# Side-chain changes in a minibinder for a phage head closure protein

A tryptophan on a β-strand is the most distinctive residue of the site studied here, on a phage head closure protein from Sphingomonas. Around it lie several arginines, a short helical turn near the N-terminus and a loop carrying both acidic and basic side chains. The binder has 63 residues and approaches the site with two helices and the loop between them. All structures and outcomes described here are computed, and remain plausible predictions without experimental verification.

Target sequence: MPLRPGDLRQRVTIQEVSETLNAGGGKTKAWNDVATVWAQVTPSSGGEAFAQGVARNTQFYKVLIRYRAGVTPRNRMVWNGQPLNIRTCSDPDGTREALQMMAESGSPEPA

Starting binder sequence: HYNPKKLLEKLKRYYEDRLRYLENGLDPRKDYPKEMSDEDIEEDRQFFIERAKERIKEIEALQ

Backbone model:
Amino acid sequence: MPLRPGDLRQRVTIQEVSETLNAGGGKTKAWNDVATVWAQVTPSSGGEAFAQGVARNTQFYKVLIRYRAGVTPRNRMVWNGQPLNIRTCSDPDGTREALQMMAESGSPEPA
Amino acid sequence: HYNPKKLLEKLKRYYEDRLRYLENGLDPRKDYPKEMSDEDIEEDRQFFIERAKERIKEIEALQ
């Protein structure tokens, strides 16, 4: 599935987590920006699966960017001020042209 | 029967045509959103030019 010029029309910011210990011995997460990139963000029809009484405002998105190494489900994205938790990453054709992610809004941050 | 050489030639031609389009046939103001800066358009274009060149090299190594 090769990307065509102009397919990537949305801005997303890729973030990475850092954790610090607080005074009580617990952990505090901080999200640091890695890069802001052009993306295609498409709602997924998977939102109906959460009608079972789980997160009611959860929406899945397919997010497509130009290929880059180092992005994993431990990262997240921010799109229009909304955190998107990355659930999968793949290079759909294996040609290092695109990185395809399935991401979820409105759910707890990845552990 | 299948001819692997013909398949590789078709794949190579696809990327050669894509490279020519990216280098010569692309109209940035028609093919990209108005909100996208000239710098971002050029970055996107150069990314795909370089990937097409690399794909052609990879295919040639298999021929």

In the starting model, the binder's first helix reaches Leu3, Pro5 and Glu97 of the target, and its loop lies over Pro5, Gly6, Arg9 and Trp38. Its second helix runs from the target's Trp38 past Arg66 and Tyr67 to Thr95, Arg96 and Glu97. Each mutant is compared with the parent sequence, the best design up to that point. Mutations always refer to the binder.

(1) F47L replaces a phenylalanine of the second helix that packs against the target's Arg66, Tyr67 and Glu97. As a result of this mutation, predicted affinity decreases sharply, and the parent sequence is kept. The mutant cannot be placed reliably on the target. Leucine is hydrophobic too, but probably lacks the broad, flat face needed to cover these side chains.

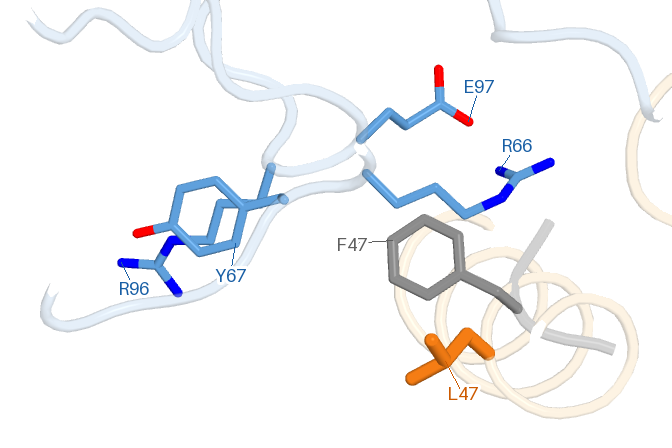
F47L beside the target's Arg66, Tyr67, Arg96 and Glu97, with the old side chain in gray, the new one in orange and target residues in blue. Throughout, dashed lines are the polar contacts of just the one model drawn; the text counts only contacts that most of the models share.

(2) E43D shortens a glutamate of the second helix that forms a salt bridge with the target's Arg66. After this mutation, the predicted affinity is lower, and the change is discarded. No dependable binding mode emerges. Aspartate keeps the charge with one methylene fewer, so reach may matter in this sequence context.

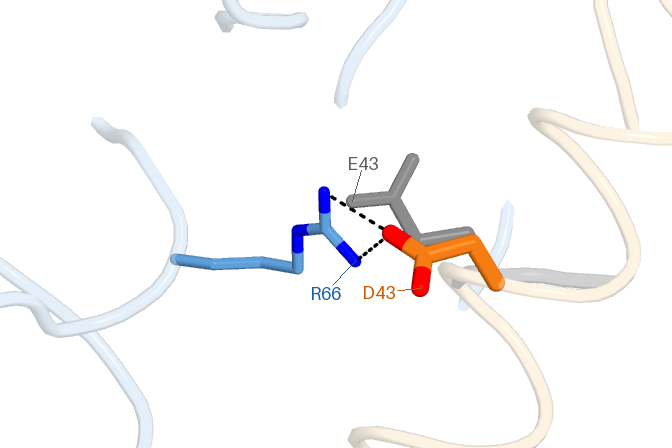
E43D with the target's Arg66.

(3) E58R reverses a charge late in the second helix, where the glutamate only grazes the target's Arg96. Due to this mutation, the modelled interaction is severely undermined, and Glu58 stays. The position of the mutant is uncertain. One possibility is that another positive charge is unwelcome near the target's Arg96, which already has the binder's Arg51 close by.

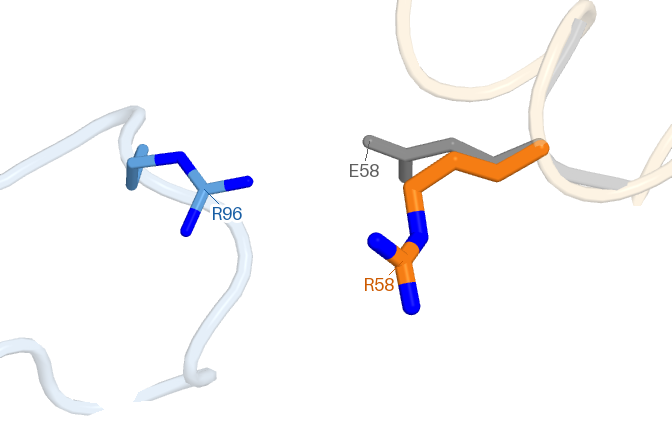
E58R near the target's Arg96, with the mutant superimposed on the parent's pose.

(4) D44L exchanges an aspartate of the second helix that both packs against the target's Arg66 and forms a salt bridge with it. The mutant is classified as affinity-enhancing in the prediction and becomes the parent sequence. Leu44 still lies against Arg66 and also reaches the target's Leu8. Elsewhere, the binder's Arg18 gains a salt bridge to Glu97 and packing on Pro2, and its Glu43 settles against Arg66, while Tyr15 loses its hydrogen bond to Glu97 and Arg55 leaves Thr95. Covering nonpolar surface here seems to be worth more than the salt bridge, perhaps because Glu43 still pairs with the arginine.

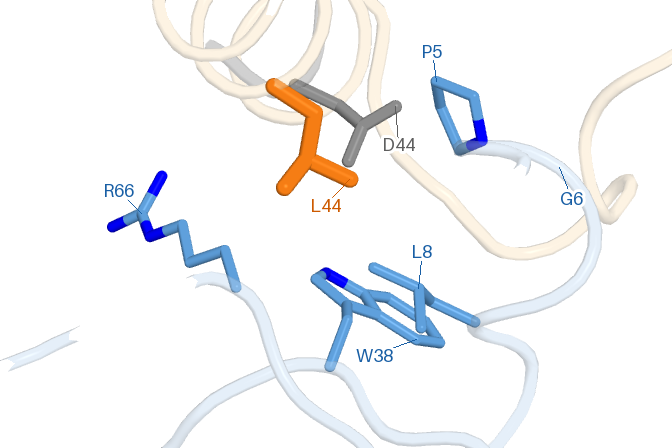
D44L among the target's Pro5, Gly6, Leu8, Trp38 and Arg66.

(5) D31N neutralizes a loop aspartate that makes only marginal contact with the target's Gly6 and Arg9. As a result, predicted affinity decreases, and the parent sequence stands. Asn31 makes a backbone hydrogen bond with Arg9, so the contacts do not explain the decline.

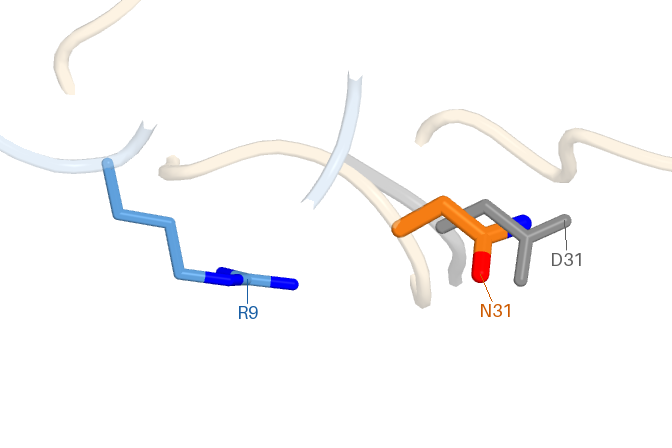
D31N with the target's Arg9.

(6) D40E lengthens an aspartate of the second helix that hydrogen-bonds to the target's Trp38 and packs against it. After this mutation, the computed affinity is lower, and Asp40 is retained. Glu40 preserves both contacts and adds a salt bridge to the target's Arg11. The contacts offer no reason for the loss, although ordering a longer, more flexible side chain may carry a cost.

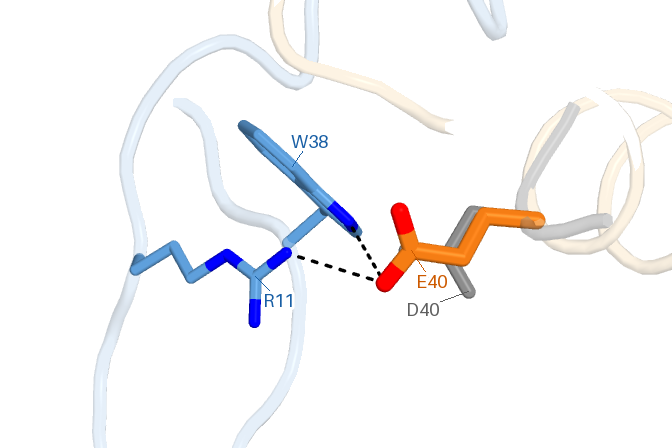
D40E with the target's Arg11 and Trp38.

(7) R18K/D40A/F48K alters both helices. Arg18 touches the target's Pro2, the Leu3 backbone and Glu97; Asp40 engages Trp38; and Phe48 packs among Leu3, Pro5, Leu8, Arg66 and Glu97. Due to these mutations, the predicted interaction is badly undermined, and none is kept. The model finds no convincing placement. A lysine in the largely nonpolar surroundings of Phe48 is a plausible cause, but the effects cannot be separated.

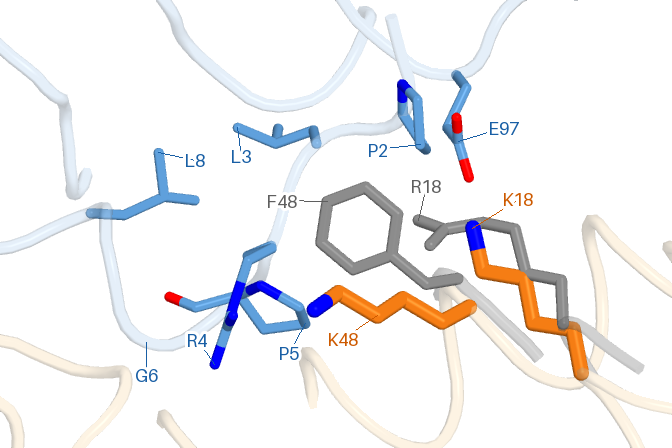
R18K and F48K superimposed on the parent's pose, near the target's Pro2, Leu3, Pro5, Leu8 and Glu97.

(8) E43D is now made beside Leu44, where the glutamate both packs against the target's Arg66 and pairs with its charge. The mutant is classified as essentially affinity-neutral in the prediction, and the parent sequence is unchanged. Asp43 keeps the salt bridge and gives up the packing. The contrast with mutant 2 suggests that the length of this acid matters less once Leu44 helps to anchor the helix.

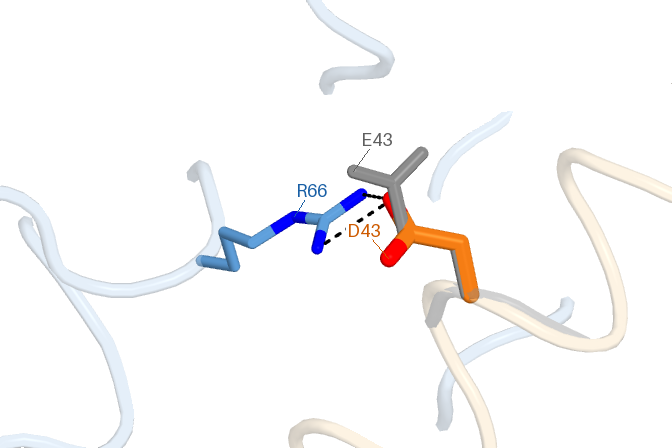
E43D and the target's Arg66 in the Leu44 background.

(9) R18V/D31Y/P33A replaces the arginine that contacts the target's Pro2, Leu3 and Glu97, the aspartate that skirts Gly6 and Arg9, and a loop proline resting on Arg9. As a result, predicted affinity decreases steeply, and the set is dropped. No reliable complex is obtained. Valine cannot reproduce the polar contacts of Arg18, and alanine may loosen the loop, but no single mutation can be blamed.

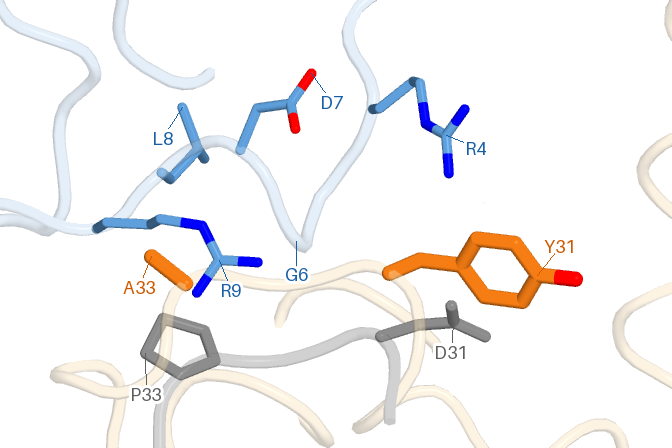
D31Y and P33A superimposed on the parent's pose, beside the target's Arg4, Gly6, Asp7, Leu8 and Arg9.

(10) Y15R changes a tyrosine of the first helix that by now only brushes the target's Thr95. After this mutation, the predicted affinity is higher, and the mutant becomes the parent sequence. Arg15 forms a salt bridge with the target's Asp93. The binder's Arg55 also returns to Thr95, while its Tyr32 loses contact with Gly6. The gain probably comes from giving an underused position the length and charge to reach an acidic partner.

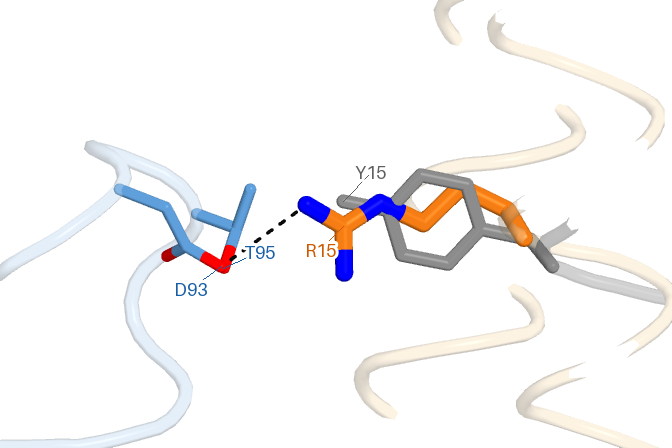
Y15R with the target's Asp93 and Thr95.

(11) D31N is repeated in the Arg15 background, where the aspartate still lies at the fringe of the target's Gly6 and Arg9. Due to this mutation, the modelled interaction is strongly undermined, and Asp31 remains. The backbone hydrogen bond with Arg9 reappears, and the binder's Tyr32 regains Gly6 while its Leu26 leaves Pro5. These small shifts do not account for so large a loss.

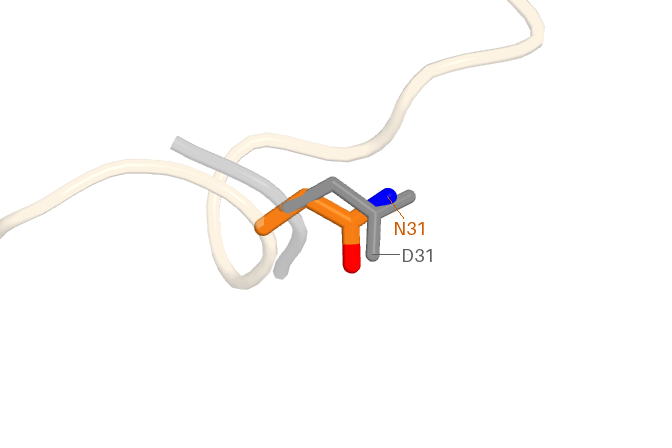
D31N, with no target residue near enough to be drawn.

(12) P33F/F47Y/R51E changes the proline on the target's Arg9, the phenylalanine on Arg66 and Tyr67, and an arginine of the second helix. That arginine packs against the target's Arg96 and Glu97 and hydrogen-bonds to the Arg96 backbone, despite their like charges. The mutant is classified as strongly affinity-reducing in the prediction and is set aside. Its placement is unresolved. Glu51 might complement Arg96, but it could not donate the same hydrogen bond and might repel Glu97; the other mutations may matter as much.

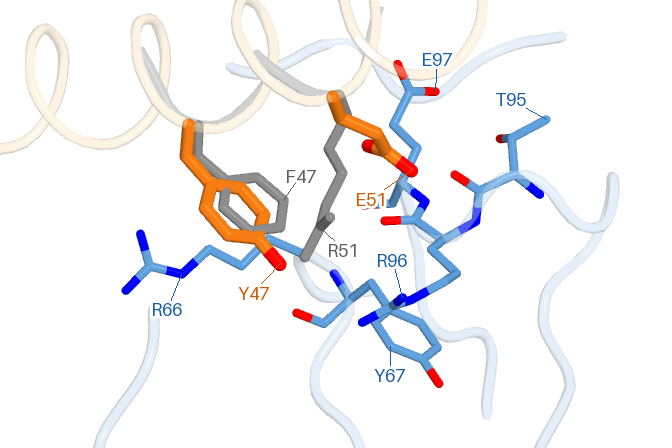
F47Y and R51E superimposed on the parent's pose, with the target's Arg66, Tyr67, Thr95, Arg96 and Glu97.

(13) E43D/L44E/F47Y changes three residues that contact the target's Arg66, with Leu44 also touching Leu8 and Trp38, and Phe47 touching Tyr67. As a result, predicted affinity decreases greatly, and the parent sequence is kept. The model yields no trustworthy arrangement. Returning an acid to position 44 plausibly undoes the nonpolar packing gained in mutant 4, although the accompanying mutations may contribute.

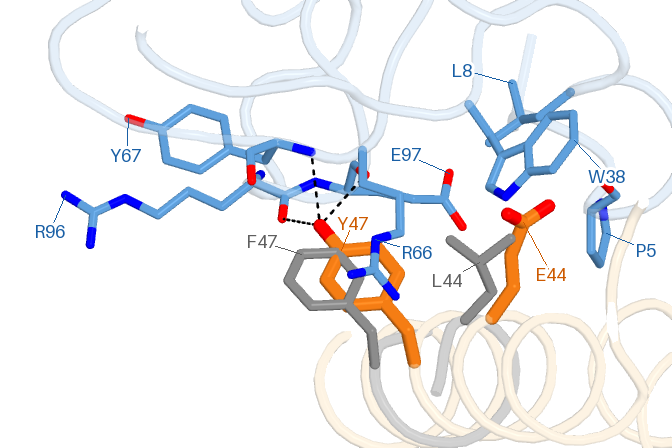
L44E and F47Y among the target's Pro5, Leu8, Trp38, Arg66 and Tyr67.

(14) D40E is revisited with Arg15 present, the aspartate now contacting the target's Trp38 through a hydrogen bond. After this mutation, the predicted affinity is lower, and Asp40 again stays. Glu40 bridges to Arg11 and both bonds to and packs on Trp38, while the binder's Asp31 gains a backbone hydrogen bond with Arg9 and its Pro33 reaches Trp38. As in mutant 6, a richer set of contacts leaves the decline unexplained.

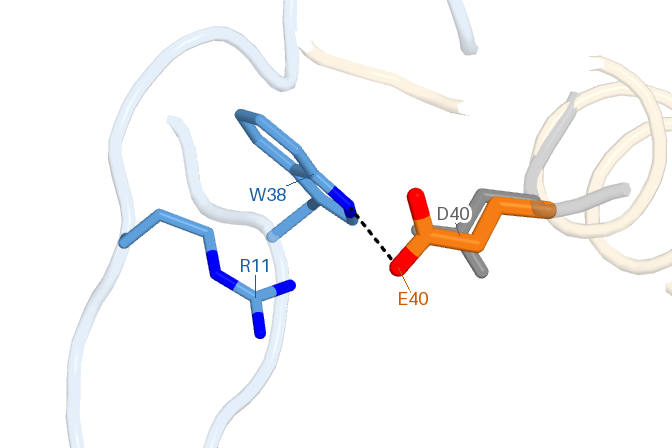
D40E with the target's Arg11 and Trp38 in the Arg15 background.

(15) Y32A removes a loop aromatic ring that rests on the target's Pro5. Due to this mutation, the computed interaction is undermined, and the change is not adopted. Ala32 scarcely reaches Gly6 and Arg9. The binder's Tyr21 now meets Arg4, its Asp31 makes a backbone hydrogen bond with Arg9, and its Pro33 touches Trp38. In this loop sequence, those adjustments apparently fail to make up for the lost cover on Pro5.

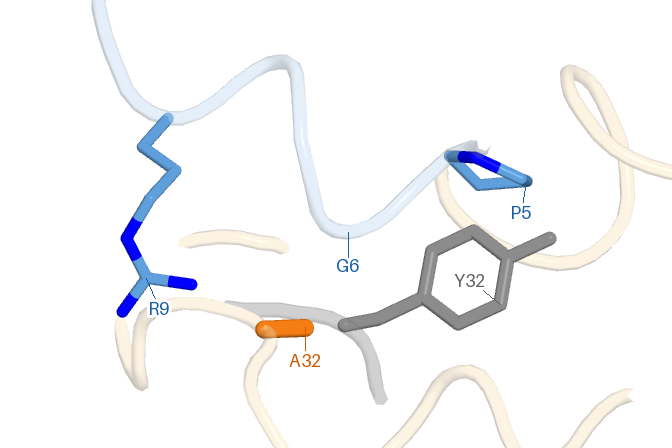
Y32A with the target's Pro5, Gly6 and Arg9.

(16) D31Q puts a longer, neutral amide in place of the aspartate bordering the target's Gly6 and Arg9. The mutant is classified as about affinity-neutral in the prediction and does not displace the parent sequence. Gln31 makes a backbone-to-backbone hydrogen bond with Gly6, while the binder's Leu26 loses Pro5 and its Leu44 loses Leu8. Gain and losses may cancel. Since glutamine is tolerated, loss of charge alone is unlikely to explain the D31N results.

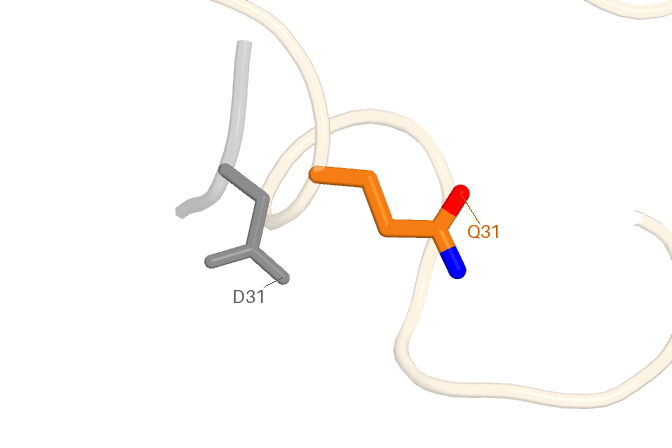
D31Q, shown without target residues because none lies close enough.

(17) D31S/E35G/F47Y changes that same aspartate, a loop glutamate lying against the target's Trp38, and the phenylalanine on Arg66 and Tyr67. As a result, predicted affinity decreases drastically, and the mutant is discarded. No binding mode can be assigned with confidence. Glycine may make the loop too mobile. Every mutant containing F47Y has also fared poorly, which casts suspicion on the added hydroxyl without isolating its effect.

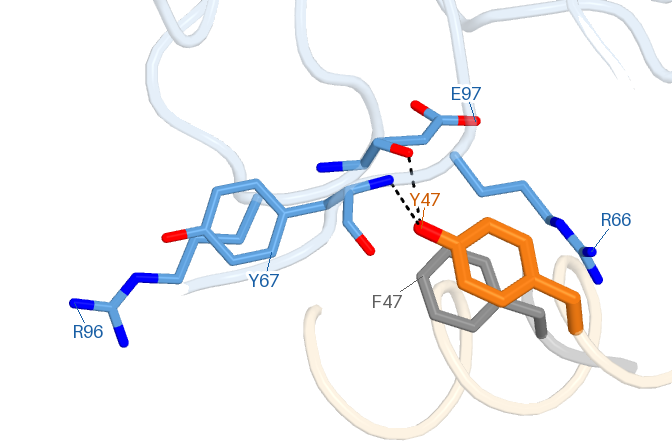
F47Y with the target's Arg66, Tyr67, Arg96 and Glu97.

(18) D31N/Y32A/E43D changes the aspartate near the target's Gly6 and Arg9, the tyrosine on Pro5 and the glutamate paired with Arg66. After these mutations, the predicted affinity is higher, and the mutant becomes the parent sequence. Asn31 hydrogen-bonds to the target's Asp7 and makes a backbone hydrogen bond with Arg9, Ala32 has little contact, and Asp43 retains the salt bridge. The binder's Pro28 now packs on Pro5 and bonds backbone-to-backbone with Gly6, and its Lys30 meets Arg4, while Leu26 leaves Pro5 and Phe48 leaves Leu8. None of these mutations helped alone. Removing the tyrosine may let the loop reseat so that the asparagine finds Asp7, but the credit belongs to the combination.

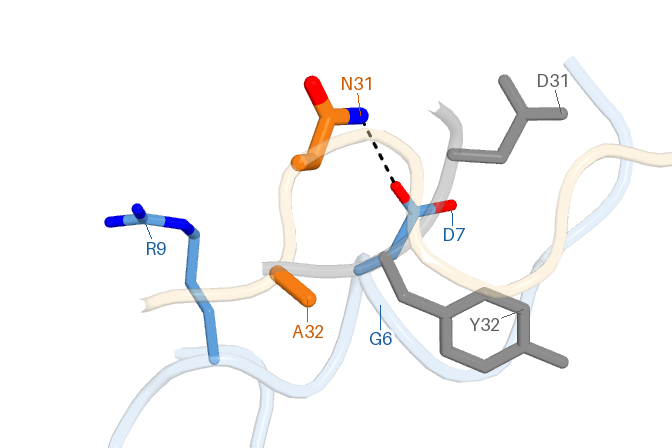
D31N and Y32A with the target's Gly6, Asp7 and Arg9, the previous binder superimposed on the new pose.

The best design overall is mutant 18, which carries Y15R/D31N/Y32A/E43D/D44L relative to the start. It is predicted to bind far better than the starting design, and its interface is modelled with confidence.

Final binder sequence: HYNPKKLLEKLKRYREDRLRYLENGLDPRKNAPKEMSDEDIEDLRQFFIERAKERIKEIEALQ

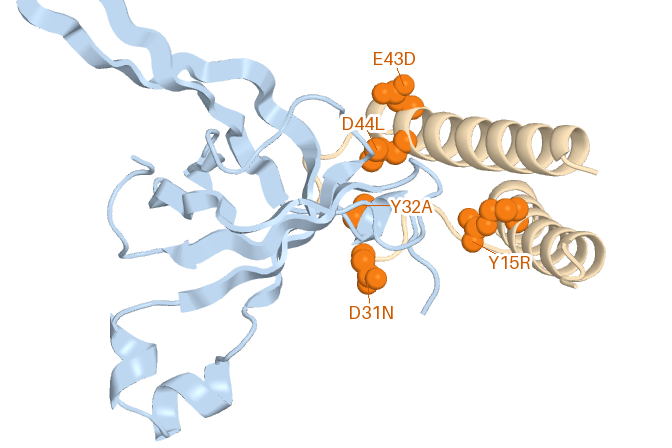
The final complex, with the target in pale blue, the binder in pale orange and the side chains that differ from the start as orange spheres.

For this target, the predictions favor a nonpolar center on the binder's second helix. Leucine at position 44 and phenylalanine at 48 together cover the target's Leu3, Pro5, Leu8 and Arg66, while phenylalanine at 47 lies across Arg66 and Tyr67. Polar residues surround this center: an acid at 43 for Arg66, aspartate at 40 for Trp38, arginine at 15 for Asp93, arginine at 18 for Glu97 and the Leu3 backbone, and arginine at 51 for the Arg96 backbone. The support for positions 18, 48 and 51 rests on modelled contacts and combined mutants only. In the loop, the predictions favor keeping the target's Pro5 covered, with asparagine at 31 and alanine at 32 introduced together, as they are alongside Asp43.

The predictions disfavor leucine at 47, an acid at 44, glutamate at 40, arginine at 58, and either D31N or Y32A alone. Tyrosine at 47 and lysine at 48 are also best avoided, though neither is tested singly.